# Shaping a minibinder for a bacterial SCP2 domain

The target, from a bacterial SCP2 domain-containing protein: MATGKSPDQLRKEVEEAAKAGDRKKVFELGKDADPEEVYTIILPTAANASAETQQKIQGMNAVVKFVIEGAGTYYLKISNGKVEGGKGEPPSPPNATITQSLDTFRKIQARQLDPQMAFMQGLLKISGDMGVIMRLAQLMR

The starting binder, 76 residues long: SKYEKEILKLAKKSLKYSKDNPAHYTYALALEREGLKALDEGDIEETENYIKQAKTLVPFVKKHDKKRKKRLGLPN

Backbone model:
């Protein structure tokens, strides 16, 4: 595991930081995380534990697929005020798909590359509902 | 409001320079739509965030369009 933490320890630390509104700590916990840790643990845990995020996702329903070339396929599902993350194909057809290299993933995760600029430069490829992607990005800031 | 005027102005510029680039055009349209939606919902923090993104987008797509026109021999 790239963070050096077990899944349960990573989930606990992310949950505690997100509940406290400590965005800097959530970033530090995830900056070196691999895609599986990010999509299956960090993002869903942080979103479900953050009161601000929970309020903003009320009534939101979206499925987003993430293809990380060199690592795998992952997804986030937002429904009924909850965020679910997993490895592999999403449980239902995605509203949008983001494709990127593992190198691009690492740079964005470490805040060495702005995701909006990465998209503009062709390093992120988006198909489907761009508005869903933009809203998801704002929720996870 | 000043926010609405700024969003529409930035969107017009971004879309003008993005007409022949589907990804840039789609992003400019999405920025306009999401910025106006945030303003309508009264979310001023998000409105300003979308304006900031649009201000970054304009010079980027303008430069890209200029390079494209030069490569194709088109006037500016």
């Amino acid at each position: 595991m790239a963070t050096g933490k077990s899944p349960d320890q990573l989930r606990k630390e992310v949950e505690e930081a997100a509940k406290a509104g400590d965005r800097k700590k959530v970033f530090e916990l995830g900056k070196d995380a691999d895609p599986e840790e990010v999509y299956t643990i960090i993002l869903p845990t942080a979103a479900n534990a953050s009161a601000e995020t929970q309020q903003k996702i009320q009534g939101m329903n979206a499925v987003v697929k993430f293809v990380i070339e060199g690592a795998g396929t992952y997804y986030l599902k937002i429904s009924n005020g909850k965020v679910e993350g997993g490895k592999g194909e999403p449980p239902s057809p995605p509203n949008a798909t983001i494709t990127q290299s593992l190198d691009t993933f690492r740079k964005i995760q470490a805040r060495q590359l702005d995701p909006q600029m990465a998209f503009m430069q062709g390093l992120l490829k988006i198909s489907g509902d761009m508005g869903v992607i933009m809203r998801l990005a704002q929720l996870m800031r | 409001s000043k926010y609405e005027k700024e969003i529409l102005k930035l969107a017009k510029k971004s879309l003008k320079y993005s007409k022949d680039n589907p990804a840039h055009y789609t992003y400019a349209l999405a920025l306009e739509r999401e910025g106006l939606k945030a303003l309508d919902e009264g979310d001023i923090e998000e409105t300003e965030n979308y304006i900031k993104q649009a201000k970054t987008l304009v010079p980027f797509v303008k430069k890209h369009d200029k390079k494209r026109k030069k490569r194709l021999g088109l006037p500016n």

The site was a largely helical patch rich in methionine. The target's Met117, Phe119, Met120, Met130 and Met134 offered an oily surface, accompanied by the polar Gln116 and Gln138, and the binder laid its second and third helices across it. Every verdict on binding here, like every structure, was computed rather than measured.

Each step made one or two swaps in the best binder so far, the incumbent, and only a variant that outranked it was carried forward. Residues numbered above 100 belong to the target, and the rest are the binder's unless stated otherwise.

## Around the methionine patch

The first step paired H24R with L57R. His24 had only grazed the target's Met120, while Leu57 had rested against it. The variant was predicted to bind much more weakly, and no reliable complex emerged. Charged arginines probably suited the methionine poorly, though either swap could have been responsible.

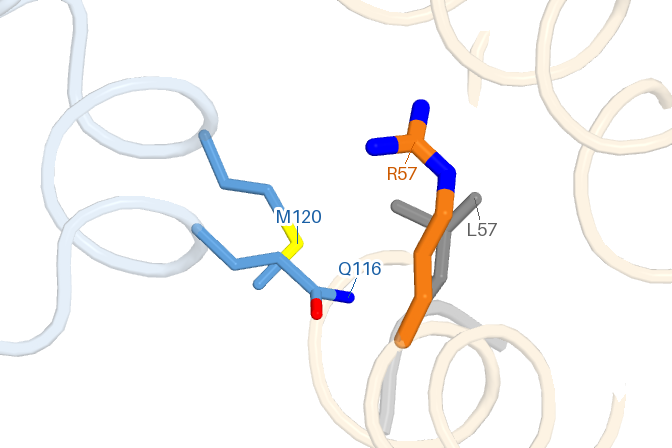
L57R beside the target's Gln116 and Met120, with the old side chain gray, the new one orange and target residues blue. Only one of the repeated predictions is pictured each time, with dashes for its possible hydrogen bonds; the text counts only contacts that most of the models share.

Next came A23L and Y50K, where Ala23 had brushed Phe119 and Tyr50 had lain against Met134. Predicted binding weakened, and the binder's placement became uncertain. Trading an aromatic ring for a charge may have cost packing, but the larger leucine was not tested separately.

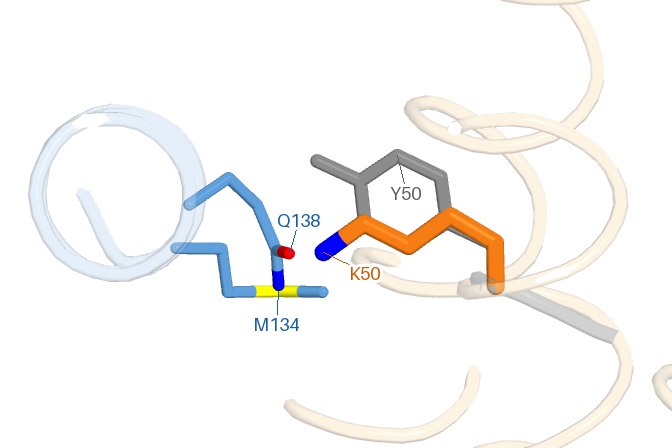
Y50K, laid onto the earlier pose, near the target's Met134 and Gln138.

E34D shortened a glutamate on the second helix that had touched Gly131. This design was expected to bind far more weakly, with no convincing pose. Since aspartate keeps the charge, the likely cost was lost reach, or its poorer fit in a helix.

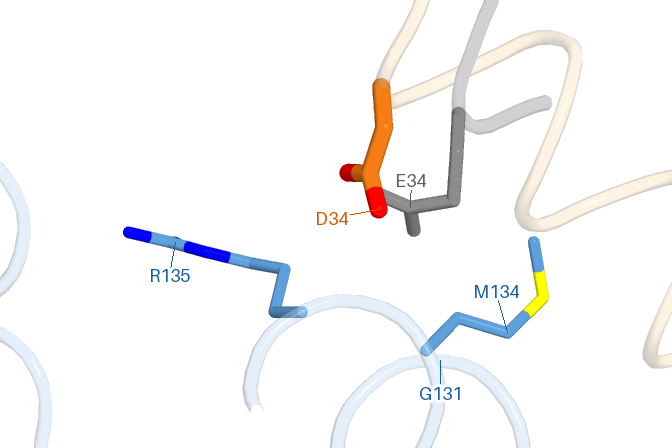
E34D with the target's Gly131, Met134 and Arg135.

A30W replaced an alanine nestled against Met130 and Met134. The prediction was for much weaker binding. No dependable arrangement was found, suggesting that the tryptophan had no room where a methyl group had sat.

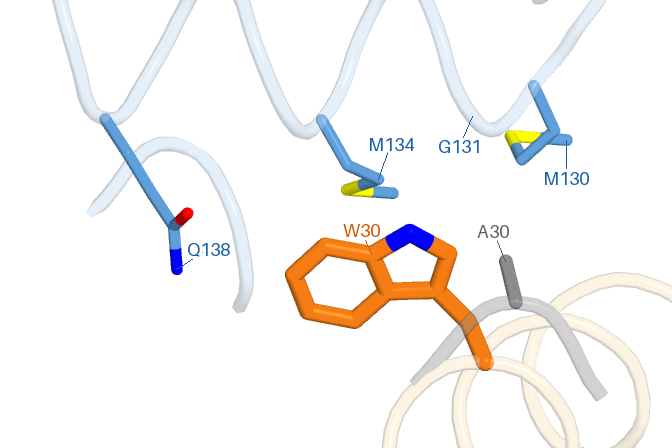
A30W among the target's Met130, Gly131 and Met134.

## The surface from Gln116 to Met134

L31E changed a second-helix leucine that had leaned on Met134. The variant was predicted to bind more tightly and became the incumbent. Glu31 kept that contact and added a hydrogen bond to Gln116, while the binder's Glu45 gained a salt bridge to the target's Arg23. Glutamate plausibly served both surfaces, its carbon stem on the methionine and its tip at the amide.

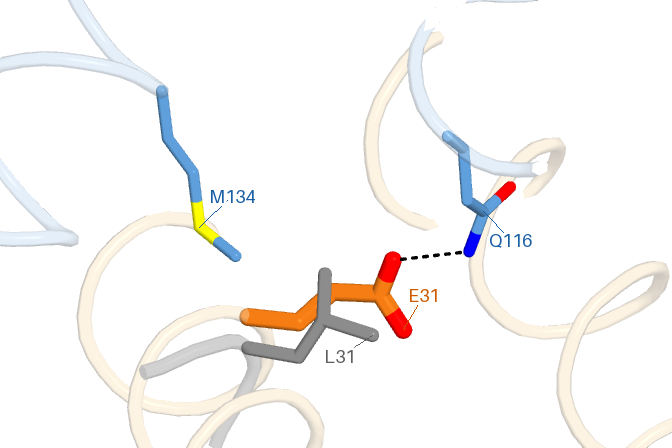
L31E with the target's Gln116 and Met134.

Y27L arrived together with E34N. Tyr27 had spanned Gln116, Phe119, Met120, Met130 and Met134, and Glu34 had touched Gly131 and Met134. Modelled binding fell sharply, leaving no trustworthy pose. Both side chains had shrunk, and either might have left a gap.

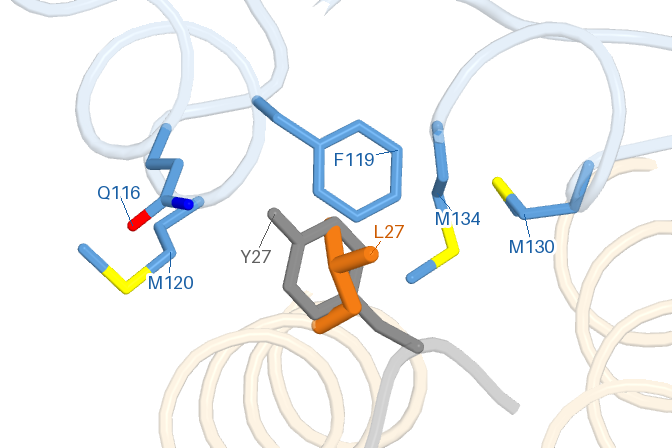
Y27L facing the target's Gln116, Phe119, Met120, Met130 and Met134.

E31R reversed the charge of the glutamate linking Gln116 and Met134. The binder was predicted to hold far more weakly and could not be placed with confidence. Arginine may have been too long for this spot, or its positive charge unwelcome.

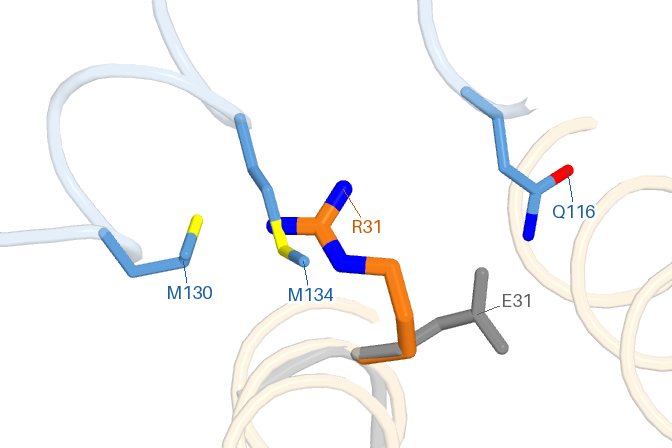
E31R, laid onto the earlier pose, near the target's Gln116, Met130 and Met134.

Y27Q, on its own, exchanged the tyrosine lying across the methionine patch. Much weaker binding was predicted, without a settled complex. A flexible amide presumably could not replace the broad face of a ring.

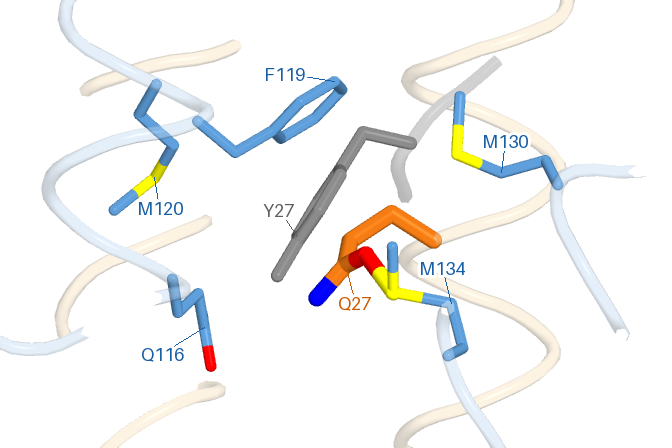
Y27Q with the target's Gln116, Phe119 and nearby methionines.

On the third helix, Y50S replaced a tyrosine that had contacted Met134 and Gln138 and hydrogen-bonded to the Met134 backbone. Computed binding dropped steeply, and the docking became unreliable. Serine also carries a hydroxyl, but probably lacked the reach and surface to do either job.

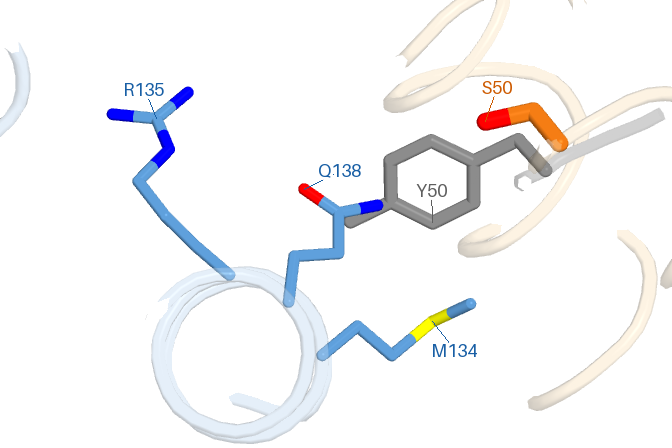
Y50S beside the target's Met134, Arg135 and Gln138.

E34D was then tried in this incumbent, where Glu34 touched both Gly131 and Met134. It was again predicted to bind far more weakly, with no clear pose. Having glutamate at position 31 apparently did not make the shorter acid tolerable.

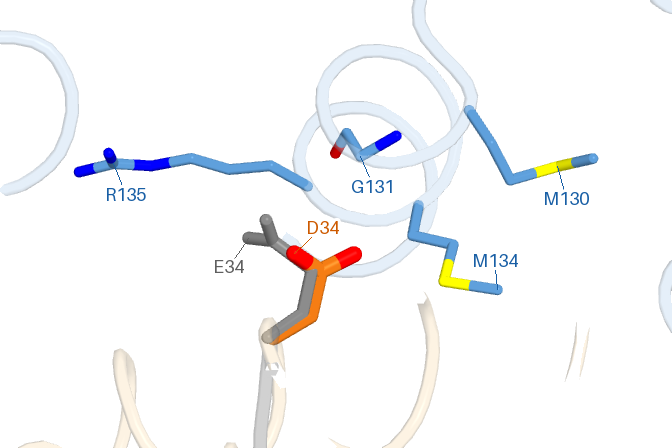
E34D, laid onto the earlier pose, near the target's Gly131, Met134 and Arg135.

## The two glutamines and their neighbors

N49D and Q53K altered the third helix. Asn49 had hydrogen-bonded to Gln138, while Gln53 had met Gln116 through packing and a backbone hydrogen bond. Predicted binding was essentially unchanged, so the incumbent stayed. Asp49 formed a salt bridge with Arg141, and Lys53 kept the Gln116 contacts while bonding to Gln138. The new pairings may have merely repaid the cost of drawing charges out of water.

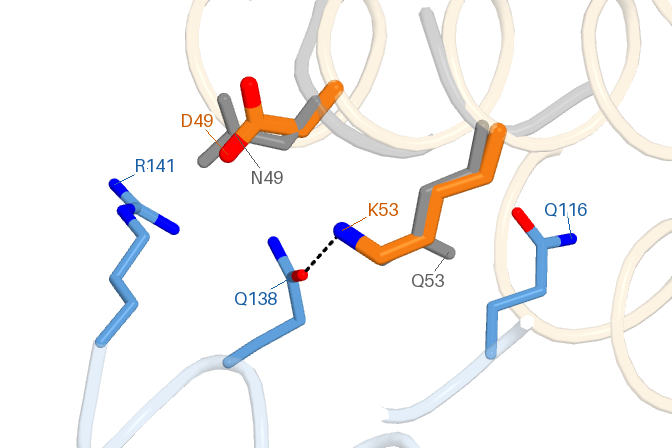
Q53K and N49D with the target's Gln116, Gln138 and Arg141.

K9S changed a first-helix lysine with no lasting target contact, and E31L removed the glutamate touching Gln116 and Met134. The pair was expected to bind about equally well and was not kept. Leu31 still met Met134, but the Gln116 hydrogen bond vanished, as did a salt bridge from the binder's Asp43 to the target's Lys56. The contacts did not explain the tie, which cautioned against treating Glu31 as essential.

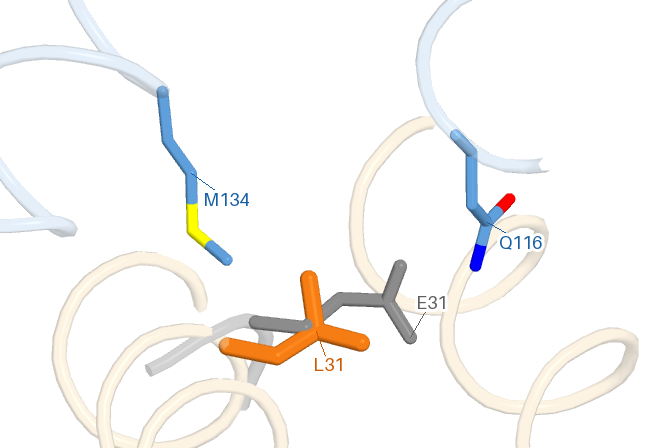
E31L beside the target's Gln116 and Met134.

E31G and Y50M replaced two neighbors of Met134, one bonded to Gln116 and the other to the Met134 backbone. Together they were predicted to bind much more weakly. Gly31 scarcely reached Met134, Met50 touched only Gln138, and Glu45 lost its bridge to the target's Arg23. Uncovering Met134 was a likely cause, and glycine may also have loosened the helix.

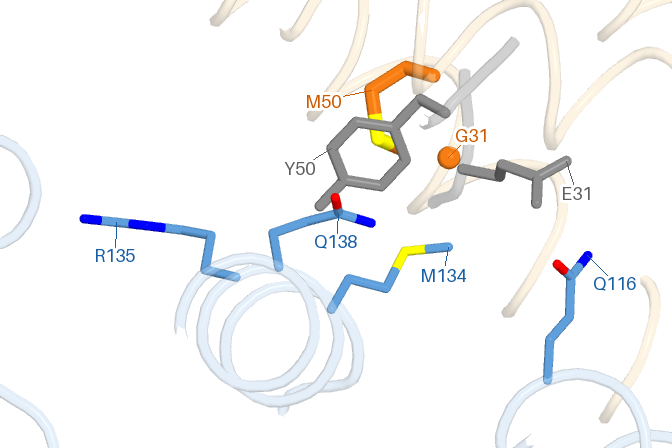
Y50M and E31G with the target's Gln116, Met134 and Gln138.

E46A and Q53M followed, at a glutamate that had rested on Gln138 and the glutamine against Gln116. This variant was predicted to bind far more tightly, and both swaps entered the incumbent. Ala46 still touched Gln138, Met53 kept the backbone hydrogen bond, and Tyr27 replaced Glu31 as a hydrogen-bond partner of Gln116. Burying fewer polar groups may have helped, but the contacts hardly explained so large a gain, and neither swap was isolated.

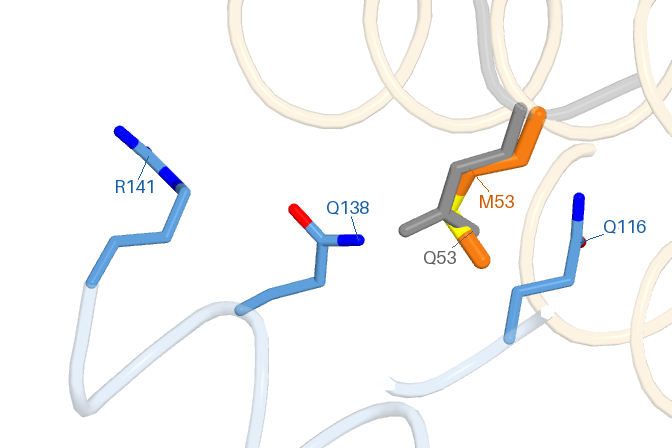
Q53M with the target's Gln116, Gln138 and Arg141.

Y50V was combined with M53Q. Tyr50 had engaged Met134 and Gln138, and Met53 had made the backbone bond with Gln116. Binding was computed to be far weaker. Gln53 preserved that bond, whereas Val50 made no lasting contact. The missing ring was a plausible cause, although restoring glutamine could have contributed.

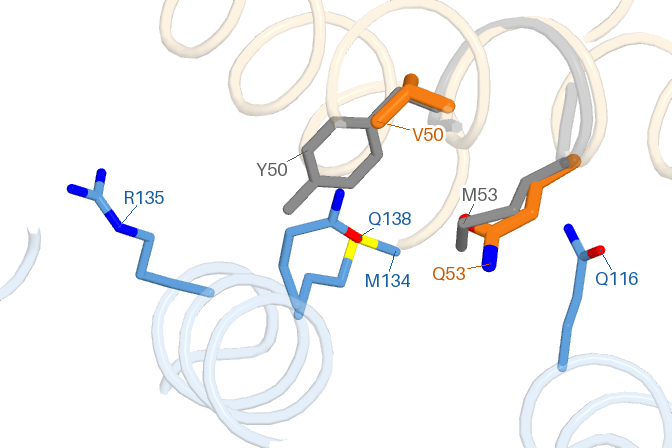
Y50V and M53Q near the target's Gln116, Met134 and Gln138.

## Beside Gly131

R33Q and E34Y changed adjacent residues: Arg33 had skimmed Asp129 and Gly131, and Glu34 had sat on Gly131 and Met134. The design was predicted to bind much more weakly. Gln33 lost touch with the target, Tyr34 added contact with Arg135, and the Gln116 hydrogen bond moved from Tyr27 back to Glu31. The bulky ring perhaps shifted the helix, so that extra contact did not mean a better fit.

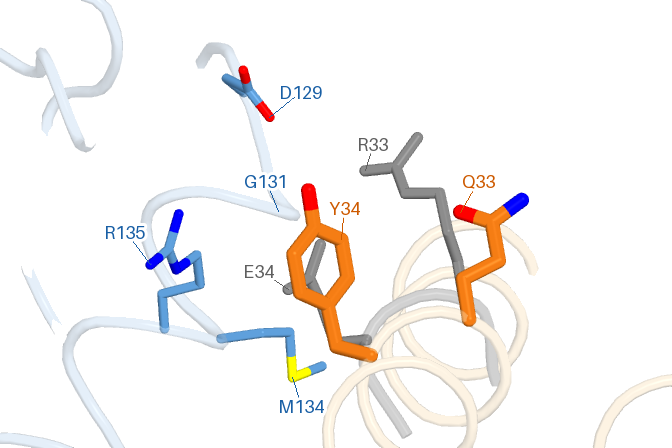
E34Y and R33Q with the target's Asp129, Gly131, Met134 and Arg135.

A30E and E34D altered the alanine against Met130 and Met134 and the glutamate against Gly131 and Met134. Predicted binding was far weaker, and no credible complex formed. E34D had already done as much alone, so the cost of a charge at position 30 remained unknown.

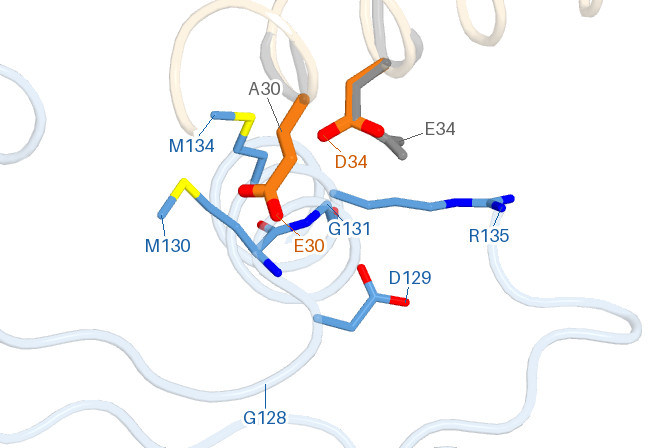
A30E and E34D, laid onto the earlier pose, near the target's Met130, Gly131 and Met134.

## The edge at Gln138 and Arg141

E31L was paired with N49F. By then Glu31 touched only Met134, while Asn49 lay against Gln138 and hydrogen-bonded to it. The variant was predicted to bind more tightly and took over as incumbent. Leu31 kept the Met134 contact, Phe49 spread over Ala137, Gln138 and Arg141, and Met53 settled against Gln116. Broader nonpolar packing probably outweighed the lost hydrogen bond, though the credit belonged to the pair.

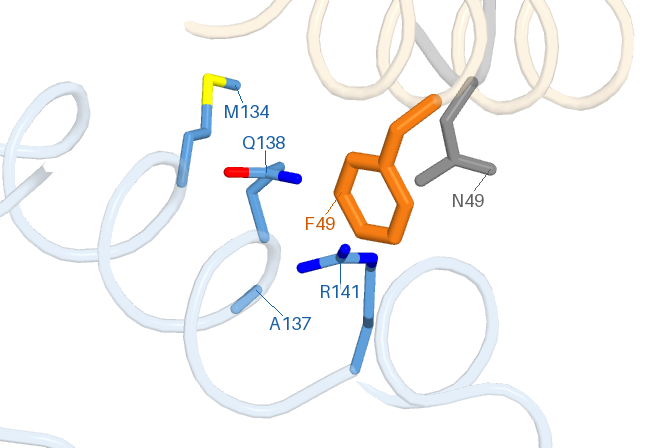
N49F beside the target's Ala137, Gln138 and Arg141.

A46N and F49Y added polar groups to the alanine on Gln138 and the ring spanning Ala137, Gln138 and Arg141. The result was expected to bind far more weakly. Asn46 hydrogen-bonded to Gln138 and Arg141, His24 bonded to the Met120 backbone, and Thr56 met Gln116. However, Tyr49 touched only Arg141, Tyr27 left Met120, and the salt bridges to the target's Arg23 and Lys56 disappeared. The binder seemed to have shifted, gaining hydrogen bonds at the expense of its wider fit.

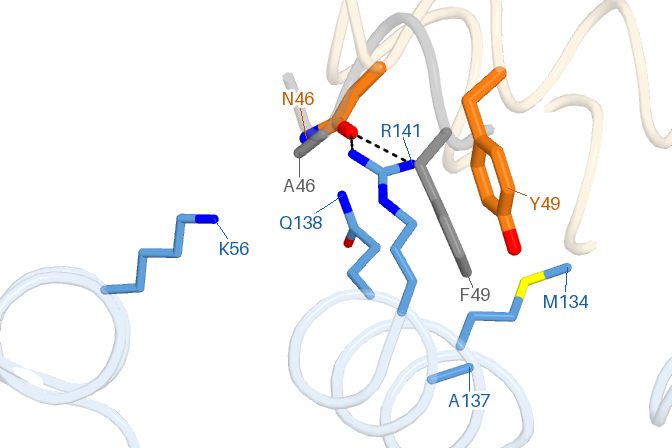
F49Y and A46N with the target's Lys56, Ala137, Gln138 and Arg141.

## The whole interface

The best design overall: SKYEKEILKLAKKSLKYSKDNPAHYTYALALEREGLKALDEGDIEATEFYIKMAKTLVPFVKKHDKKRKKRLGLPN

It carried E46A, N49F and Q53M, with position 31 back at leucine. Its interface was confidently modelled, and it was predicted to bind far more tightly than the start.

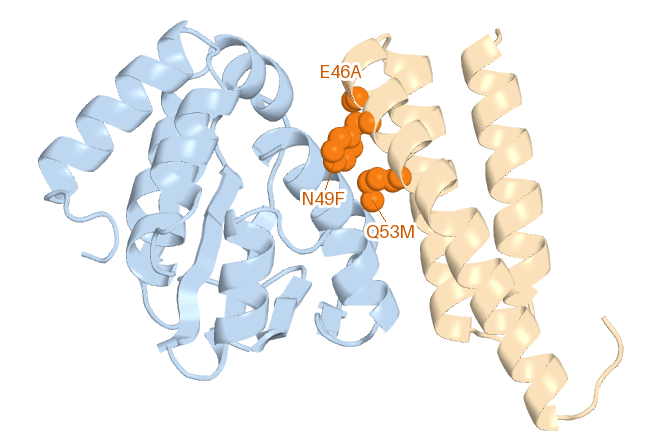
The final complex, with the target pale blue, the binder pale orange and side chains that differ from the start as orange spheres.

The predictions favored tyrosines at binder positions 27 and 50 to cover the methionine patch, a small alanine at 30, and glutamate rather than aspartate at 34. Position 31 accepted leucine or glutamate. Leu57 and Phe60 supplied nonpolar cover around Met120, although Phe60 was never varied.

Along the third helix, the favored combination was a small Ala46, an aromatic Phe49 and a nonpolar Met53, all introduced through paired swaps. The acidic Asp43 and Glu45 met the target's Lys56, Arg23 and Arg141. The predictions argued against shrinking either tyrosine, crowding position 30, placing arginine at 31, or adding hydrogen bonds at the edge at the price of packing.